Substitutions in a nanobody against a Roseivirga response regulatory domain

The target is a response regulatory domain-containing protein from Roseivirga, and the binder is a nanobody, numbered sequentially along its chain.

Target sequence: MLIGKQTPLNDTLLEALKIFMPNARLVSPRSFLAPDFMTGHSSAVVFVNLTDLTNEESDILTKLRTQFPGVKIVGMHTFMVPQMKDQILNRGFDAYLSFFDFSDDIEEVLESFGVYS

Starting design: QVQLVESGGGLVQTGDSLRLSCAASGRTSRLSAMGWFRQAPGKERELVAAIRLSSGITYYADFAKGRFTISRDNAKNMLYLRMSSLKPEDTAVYYCAARRVPLRRLGADNFSYWGQGTQVTVSS

Structure prediction before any mutation:
Amino acid sequence: MLIGKQTPLNDTLLEALKIFMPNARLVSPRSFLAPDFMTGHSSAVVFVNLTDLTNEESDILTKLRTQFPGVKIVGMHTFMVPQMKDQILNRGFDAYLSFFDFSDDIEEVLESFGVYS
Amino acid sequence: QVQLVESGGGLVQTGDSLRLSCAASGRTSRLSAMGWFRQAPGKERELVAAIRLSSGITYYADFAKGRFTISRDNAKNMLYLRMSSLKPEDTAVYYCAARRVPLRRLGADNFSYWGQGTQVTVSS
């Protein structure tokens, strides 16, 4: 699952994710936080486009940790923000990626999580 | 893409100090963390110390706290482990490790680049 706004950037990222996770889908932050949100699949890995958030991050992380046991959560920006790497990890994300480096780095992340087949 | 070469291992006596060095070469600019791991015969590889390269924040295993110091020379792409008050139980092969992707956890499974190791033997 990719949590982010309905944008051409996230549509492109979603297609790249589908190479590794064919059932990946894009869900807006508002839709994910809705009380009636239904997941069609158990997600082992969730990607969050941090650029698309204003005030939703804490609520998204709380819902993921309480309702998706064992989930790995990846924070994302369009470009890597070097001064924020450790801050993002300390906020509870299991990894931090950029869209720019996605194709180079995604296999290492999935392998580290034990979800690469 | 990244090569790691350890040096500085050897035979020392209980109570001695030793400094391990790790030379990193290749595409080192994208590394997010480096660390030292050790493996004694018949045991699993274990974290000794790690450093996050963007912040300089360090982590130590409990057995290393107060005795070992991890440090880095950014200009030379060198990682160091200064070990003091060495004990026979510190006898192991010591490995330099690195990773590119920013990952929260620092276990061995989260490092992608490894040196060949340097033997440290501490006699009683």

Every structure and every outcome below is computed by a model, not measured, and no experiment has checked them.

Q: The starting design is the first template. Arg99Tyr and Pro102Phe both fall in its third loop (CDR3). Arg99 only grazes the target's Glu108, while Pro102 rests on Lys85 and Tyr96 and pairs with Tyr96 backbone to backbone. Can the Arg99Tyr, Pro102Phe variant out-bind the template in the predictions?

A: No, it is predicted to fall short. The model cannot place either new side chain with confidence. Phenylalanine is much bulkier than proline and may not fit beside Tyr96, but the two substitutions are not separated, so neither can be blamed alone. The template stays as it was.

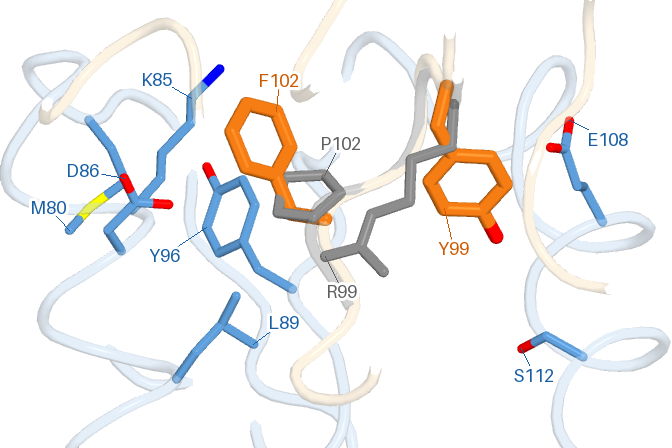
Close-up of Arg99Tyr and Pro102Phe near target residues Lys85, Tyr96 and Glu108, with the old side chains gray, the new ones orange and the target's residues blue. Dashes in these pictures mark polar contacts in a single prediction; only those that persist from model to model count as bonds in the text.

Q: Val101Ile and Asn110Ser are also in CDR3. Val101 sits against the target's Asp105, Glu108 and Val109; Asn110 lies near Ser112 with little contact. Should I expect this pair to boost predicted binding?

A: Yes, a boost is predicted. Ile101 still rests on Asp105 and Glu108, and Ser110 has no steady contact. Elsewhere, the binder's Ser54 gains a hydrogen bond to the backbone of Pro82, yet Arg30 loses its salt bridges with Asp104 and Asp105. These contacts don't explain the gain, and the credit can't be divided. Both substitutions join the template.

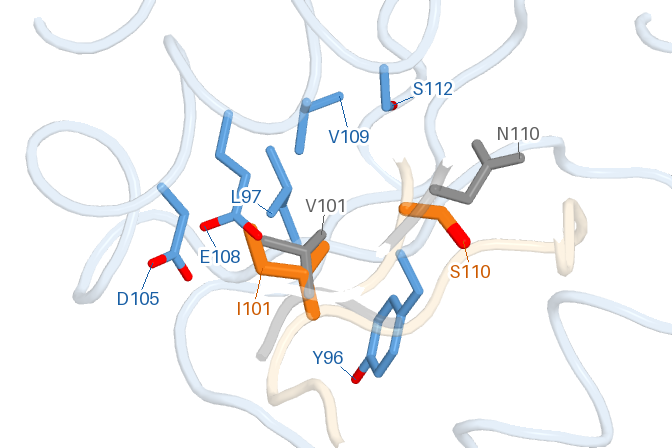
Close-up of Val101Ile and Asn110Ser near target residues Asp105, Glu108, Val109 and Ser112.

Q: Pro102Ala returns to the CDR3 residue that touches Lys85 and Tyr96 and shares a backbone pairing with Tyr96. Does it sacrifice predicted binding strength?

A: No, strength is predicted to improve. Ala102 keeps the backbone pairing and still touches Tyr96. Nearby, the binder's Leu103 now reaches Phe113, and Arg100 hydrogen-bonds to the backbone of Asp104. Alanine is smaller than proline and lacks its rigid ring, which may let the neighbouring residues settle better. Pro102Ala is carried forward.

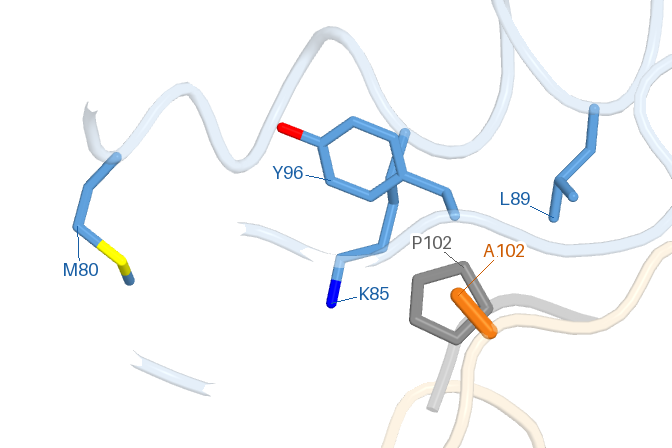
Close-up of Pro102Ala near target residues Lys85, Leu89 and Tyr96.

Q: Ser54Ala and Ile57Glu are in the second loop (CDR2). Ser54 hydrogen-bonds to the target's Asp86, and Ile57 lies close to Asn90 without much contact. Which direction does the predicted affinity for the target move?

A: Upward. Ala54 makes only light contact around Asp86, but Glu57 hydrogen-bonds to Asn90, and the binder's Arg52 now also hydrogen-bonds to Asn90 and rests on Leu89. A polar side chain probably suits Asn90 better than isoleucine does, even though Glu57 also sits near Asp86, which has the same charge. The pair was tried together, so the credit is shared. Both enter the template.

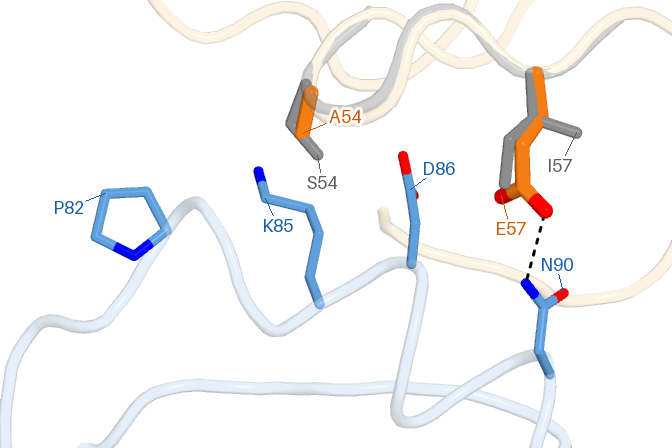
Close-up of Ser54Ala and Ile57Glu near target residues Pro82, Lys85, Asp86 and Asn90.

Q: In the current template, Ile101 rests on the target's Asp105, Glu108 and Val109. I'm sorry to bother you, but could you say whether Ile101Lys is a favourable change for predicted binding?

A: Unfavourable, and by a large margin in the predictions. The model has no confident placement for Lys101. A positive charge near two acids sounds attractive, but this spot also includes Val109, and a charged side chain is probably a poor replacement for a greasy one here. The template keeps Ile101.

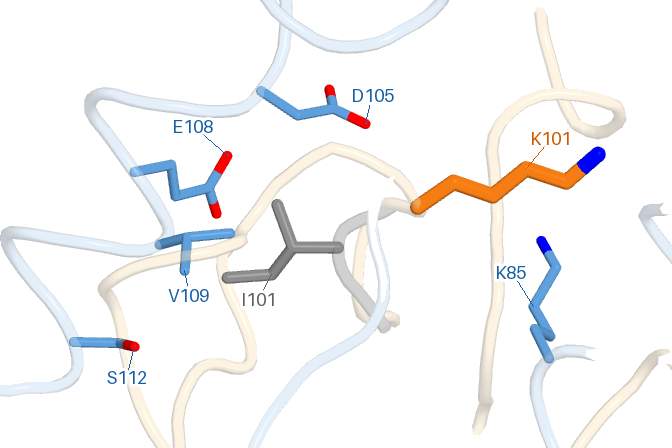
Close-up of Ile101Lys, laid onto the earlier design's pose, near target residues Asp105, Glu108 and Val109.

Q: Ser32Met is in the first loop (CDR1), where Ser32 just brushes the target's Lys85. Glu57Arg is in CDR2, where Glu57 hydrogen-bonds to Asn90 and lies near Asp86. Does this pair make the design a better binder in the predictions?

A: No, a much worse one is predicted. Met32 does settle against Lys85, but Arg57 makes only slight contact with Asp86 and Asn90, and the binder's Arg52 loses its hold on Leu89 and Asn90. The loss of hydrogen bonding at Asn90 may be part of the reason, though the pair leaves open which substitution does the harm. Neither is kept.

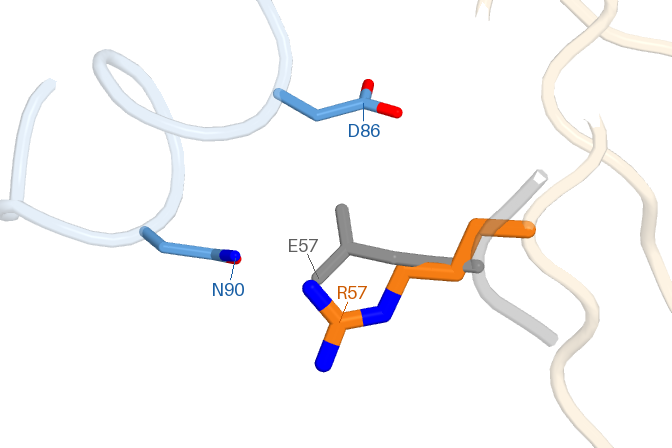
Close-up of Glu57Arg near target residues Asp86 and Asn90.

Q: Arg100, in CDR3, forms a salt bridge with the target's Asp105 and hydrogen-bonds to the backbone of Asp104. Can the Arg100Met variant out-bind the template in the predictions?

A: No, it is predicted to tie. Met100 has no charge and scarcely meets Asp105. Meanwhile the binder's Arg30 picks up a salt bridge with Asp105, which may compensate for the lost one. A tie is not an advance, so Arg100 stays.

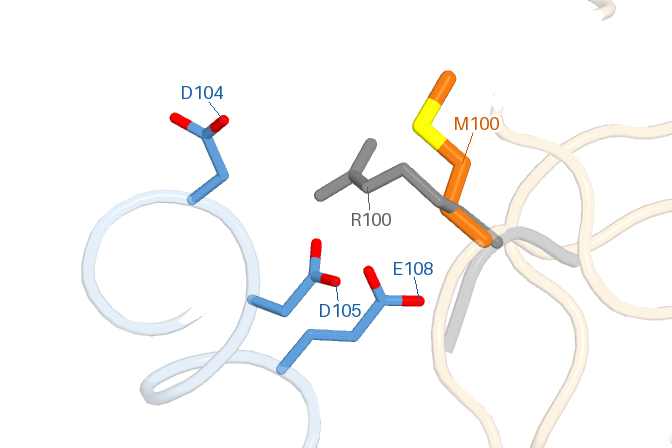
Close-up of Arg100Met near target residues Asp104, Asp105 and Glu108.

Q: Arg52Gln is in CDR2, where Arg52 rests on the target's Asp86 and Leu89 and hydrogen-bonds to Asn90. Arg100Lys comes with it, at the CDR3 position that bridges to Asp105. Should I expect a boost in predicted binding?

A: No, expect a steep decline. Gln52 still touches Asp86 but loses Leu89 and Asn90. Lys100 keeps the salt bridge with Asp105 but not the hydrogen bond to the backbone of Asp104. Glutamine is shorter than arginine and uncharged, so position 52 is the likelier source of trouble, though this variant doesn't isolate it. The template is unchanged.

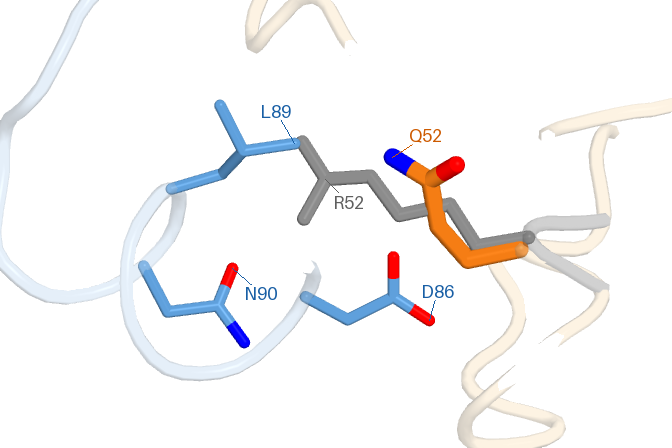
Close-up of Arg52Gln near target residues Asp86, Leu89 and Asn90.

Q: Ser55, in CDR2, hydrogen-bonds to the target's Asp86 through both its backbone and its side chain. Arg105, in CDR3, hydrogen-bonds to the backbone of the target's Ser112. Does Ser55Ala with Arg105Gln sacrifice predicted binding strength?

A: Yes, some strength is predicted to be sacrificed. Ala55 keeps the backbone hydrogen bond but has no hydroxyl to make the other, and Gln105 merely skims Ser112. Either loss could contribute, and the pair can't say which matters more. Both original residues remain.

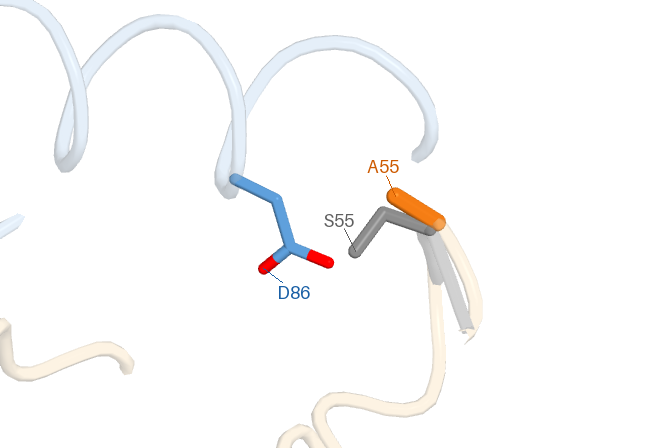
Close-up of Ser55Ala near target residue Asp86.

Q: Arg52Lys changes the CDR2 residue that touches the target's Asp86, Leu89 and Asn90. Leu103Phe changes a CDR3 residue that rests on Ala95 and Phe113. Which direction does the predicted affinity move?

A: Downward, and far. Lys52 keeps its positive charge and its contact with Asp86, but loses Leu89 and Asn90. Phe103 touches more of the target, adding Val109 and Ser112, while the binder's Glu57 loses its hydrogen bond to Asn90. Charge alone therefore may not replace arginine at position 52, though the larger Phe103 could also be at fault. The template holds.

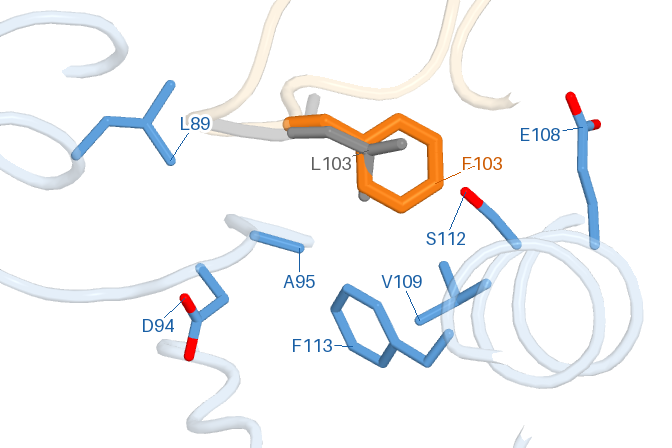
Close-up of Leu103Phe near target residues Ala95, Val109, Ser112 and Phe113.

Q: Ile101, resting on the target's Asp105, Glu108 and Val109, is changed again, this time to another greasy residue. I'm sorry to bother you, but could you say whether Ile101Met is favourable for predicted binding?

A: Unfavourable, according to the predictions. Met101 still meets Glu108 and Val109 but no longer Asp105. Methionine is longer and more flexible than isoleucine, which may make it a looser fit. Ile101 stays.

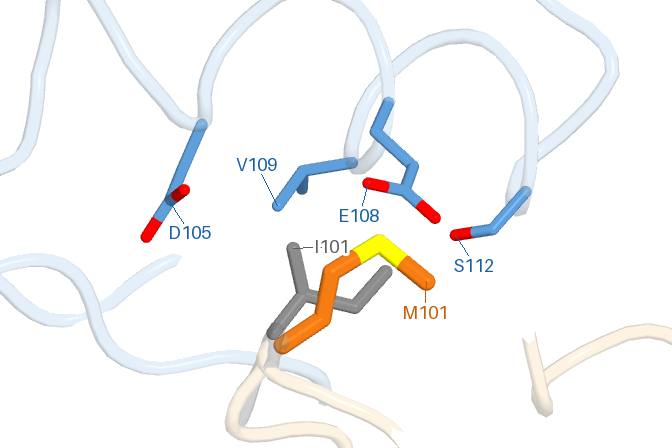
Close-up of Ile101Met near target residues Asp105, Glu108 and Val109.

Q: Arg30Gln removes a CDR1 arginine that forms salt bridges with the target's Asp101 and Asp104. Ala54Ile enlarges a CDR2 residue in light contact with Pro82, Lys85 and Asp86. Does the pair make a better binder in the predictions?

A: No, a worse one is predicted. Gln30 finds no steady contact, while Ile54 rests on Gln83. Glutamine has no charge to offer the aspartates, a plausible cause, but the bulkier Ile54 is not ruled out. Neither substitution is adopted.

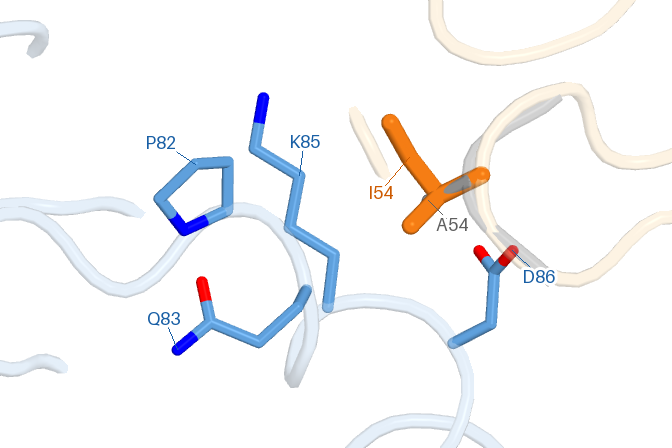
Close-up of Ala54Ile near target residues Pro82, Gln83, Lys85 and Asp86.

Q: Ser55Thr and Tyr59Phe are both in CDR2. Ser55 hydrogen-bonds to the target's Asp86 through backbone and side chain; Tyr59 lies at the edge of Asn90. Can this variant out-bind the template in the predictions?

A: No, a tie is predicted. Thr55 preserves all of serine's contacts with Asp86, as its hydroxyl would suggest. Phe59 has no steady contact, and Tyr59 had little to lose. The template carries on unchanged.

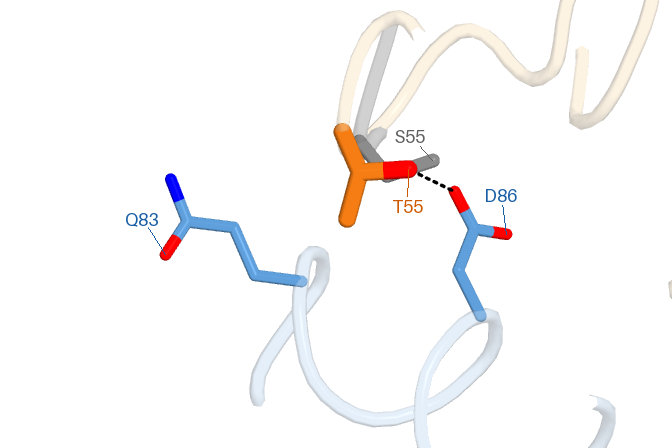
Close-up of Ser55Thr near target residues Gln83 and Asp86.

Q: Leu53Val is in CDR2, where Leu53 hardly meets the target's Asp86. Arg100Tyr again replaces the CDR3 arginine that bridges to Asp105 and hydrogen-bonds to the backbone of Asp104. Should I expect a boost in predicted binding?

A: No, expect no real change. Val53 has no steady contact, and Tyr100 makes only marginal contact with Asp105. As with methionine at position 100, the binder's Arg30 gains a salt bridge with Asp105, which may cover the loss. The template is kept.

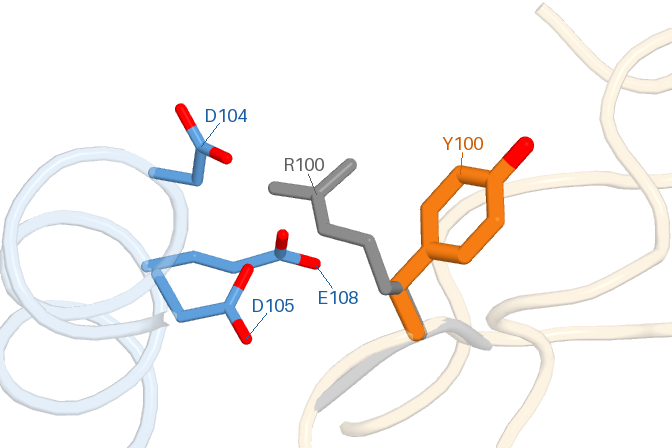
Close-up of Arg100Tyr near target residues Asp104, Asp105 and Glu108.

Q: Leu53Pro tests that lightly engaged CDR2 position by itself. Does it sacrifice predicted binding strength?

A: No, strength is predicted to be preserved. Pro53 has no steady contact, and the binder's Leu103 no longer reaches Phe113. Leu53 contributed little directly, which probably explains the small effect. The template keeps Leu53.

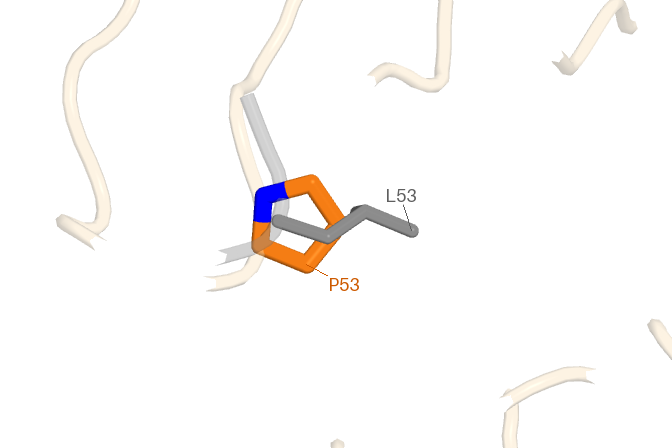
Close-up of Leu53Pro, with no target residue close enough to be drawn.

The overall best is therefore the template that includes Val101Ile, Asn110Ser, Pro102Ala, Ser54Ala and Ile57Glu. It is predicted to bind far better than the starting design.

Final design: QVQLVESGGGLVQTGDSLRLSCAASGRTSRLSAMGWFRQAPGKERELVAAIRLASGETYYADFAKGRFTISRDNAKNMLYLRMSSLKPEDTAVYYCAARRIALRRLGADSFSYWGQGTQVTVSS

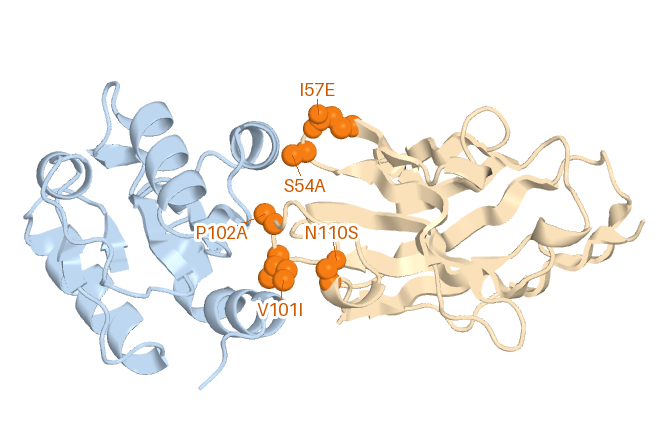
The whole final complex, with the target pale blue, the binder pale orange and the side chains that differ from the start shown as orange spheres.

What does this target want from a binder? The predictions favor arginine at position 52, reaching Asp86, Leu89 and Asn90; glutamine and lysine there both came with large declines, though always beside another substitution. They favor a small hydroxyl residue at 55, serine or threonine, facing Asp86. At 57, glutamate can hydrogen-bond to Asn90, and arginine looks poor, again with partners involved.

In CDR3, position 101 wants a compact, branched greasy side chain: isoleucine holds up, methionine is weaker and lysine much weaker. Position 102 favors small alanine, which keeps the backbone pairing with Tyr96, and bulky phenylalanine is best avoided. Leu103 suits the greasy patch at Ala95 and Phe113, while phenylalanine there is doubtful.

The acidic stretch from Asp101 to Glu108 welcomes positive charge, but not everywhere. Arg30 appears useful, though its loss was tested only in a pair, and Arg100 can be replaced with little predicted cost while Arg30 remains. Position 53 is tolerant. Above all, avoid putting a charge at 101 or giving up Arg52's reach.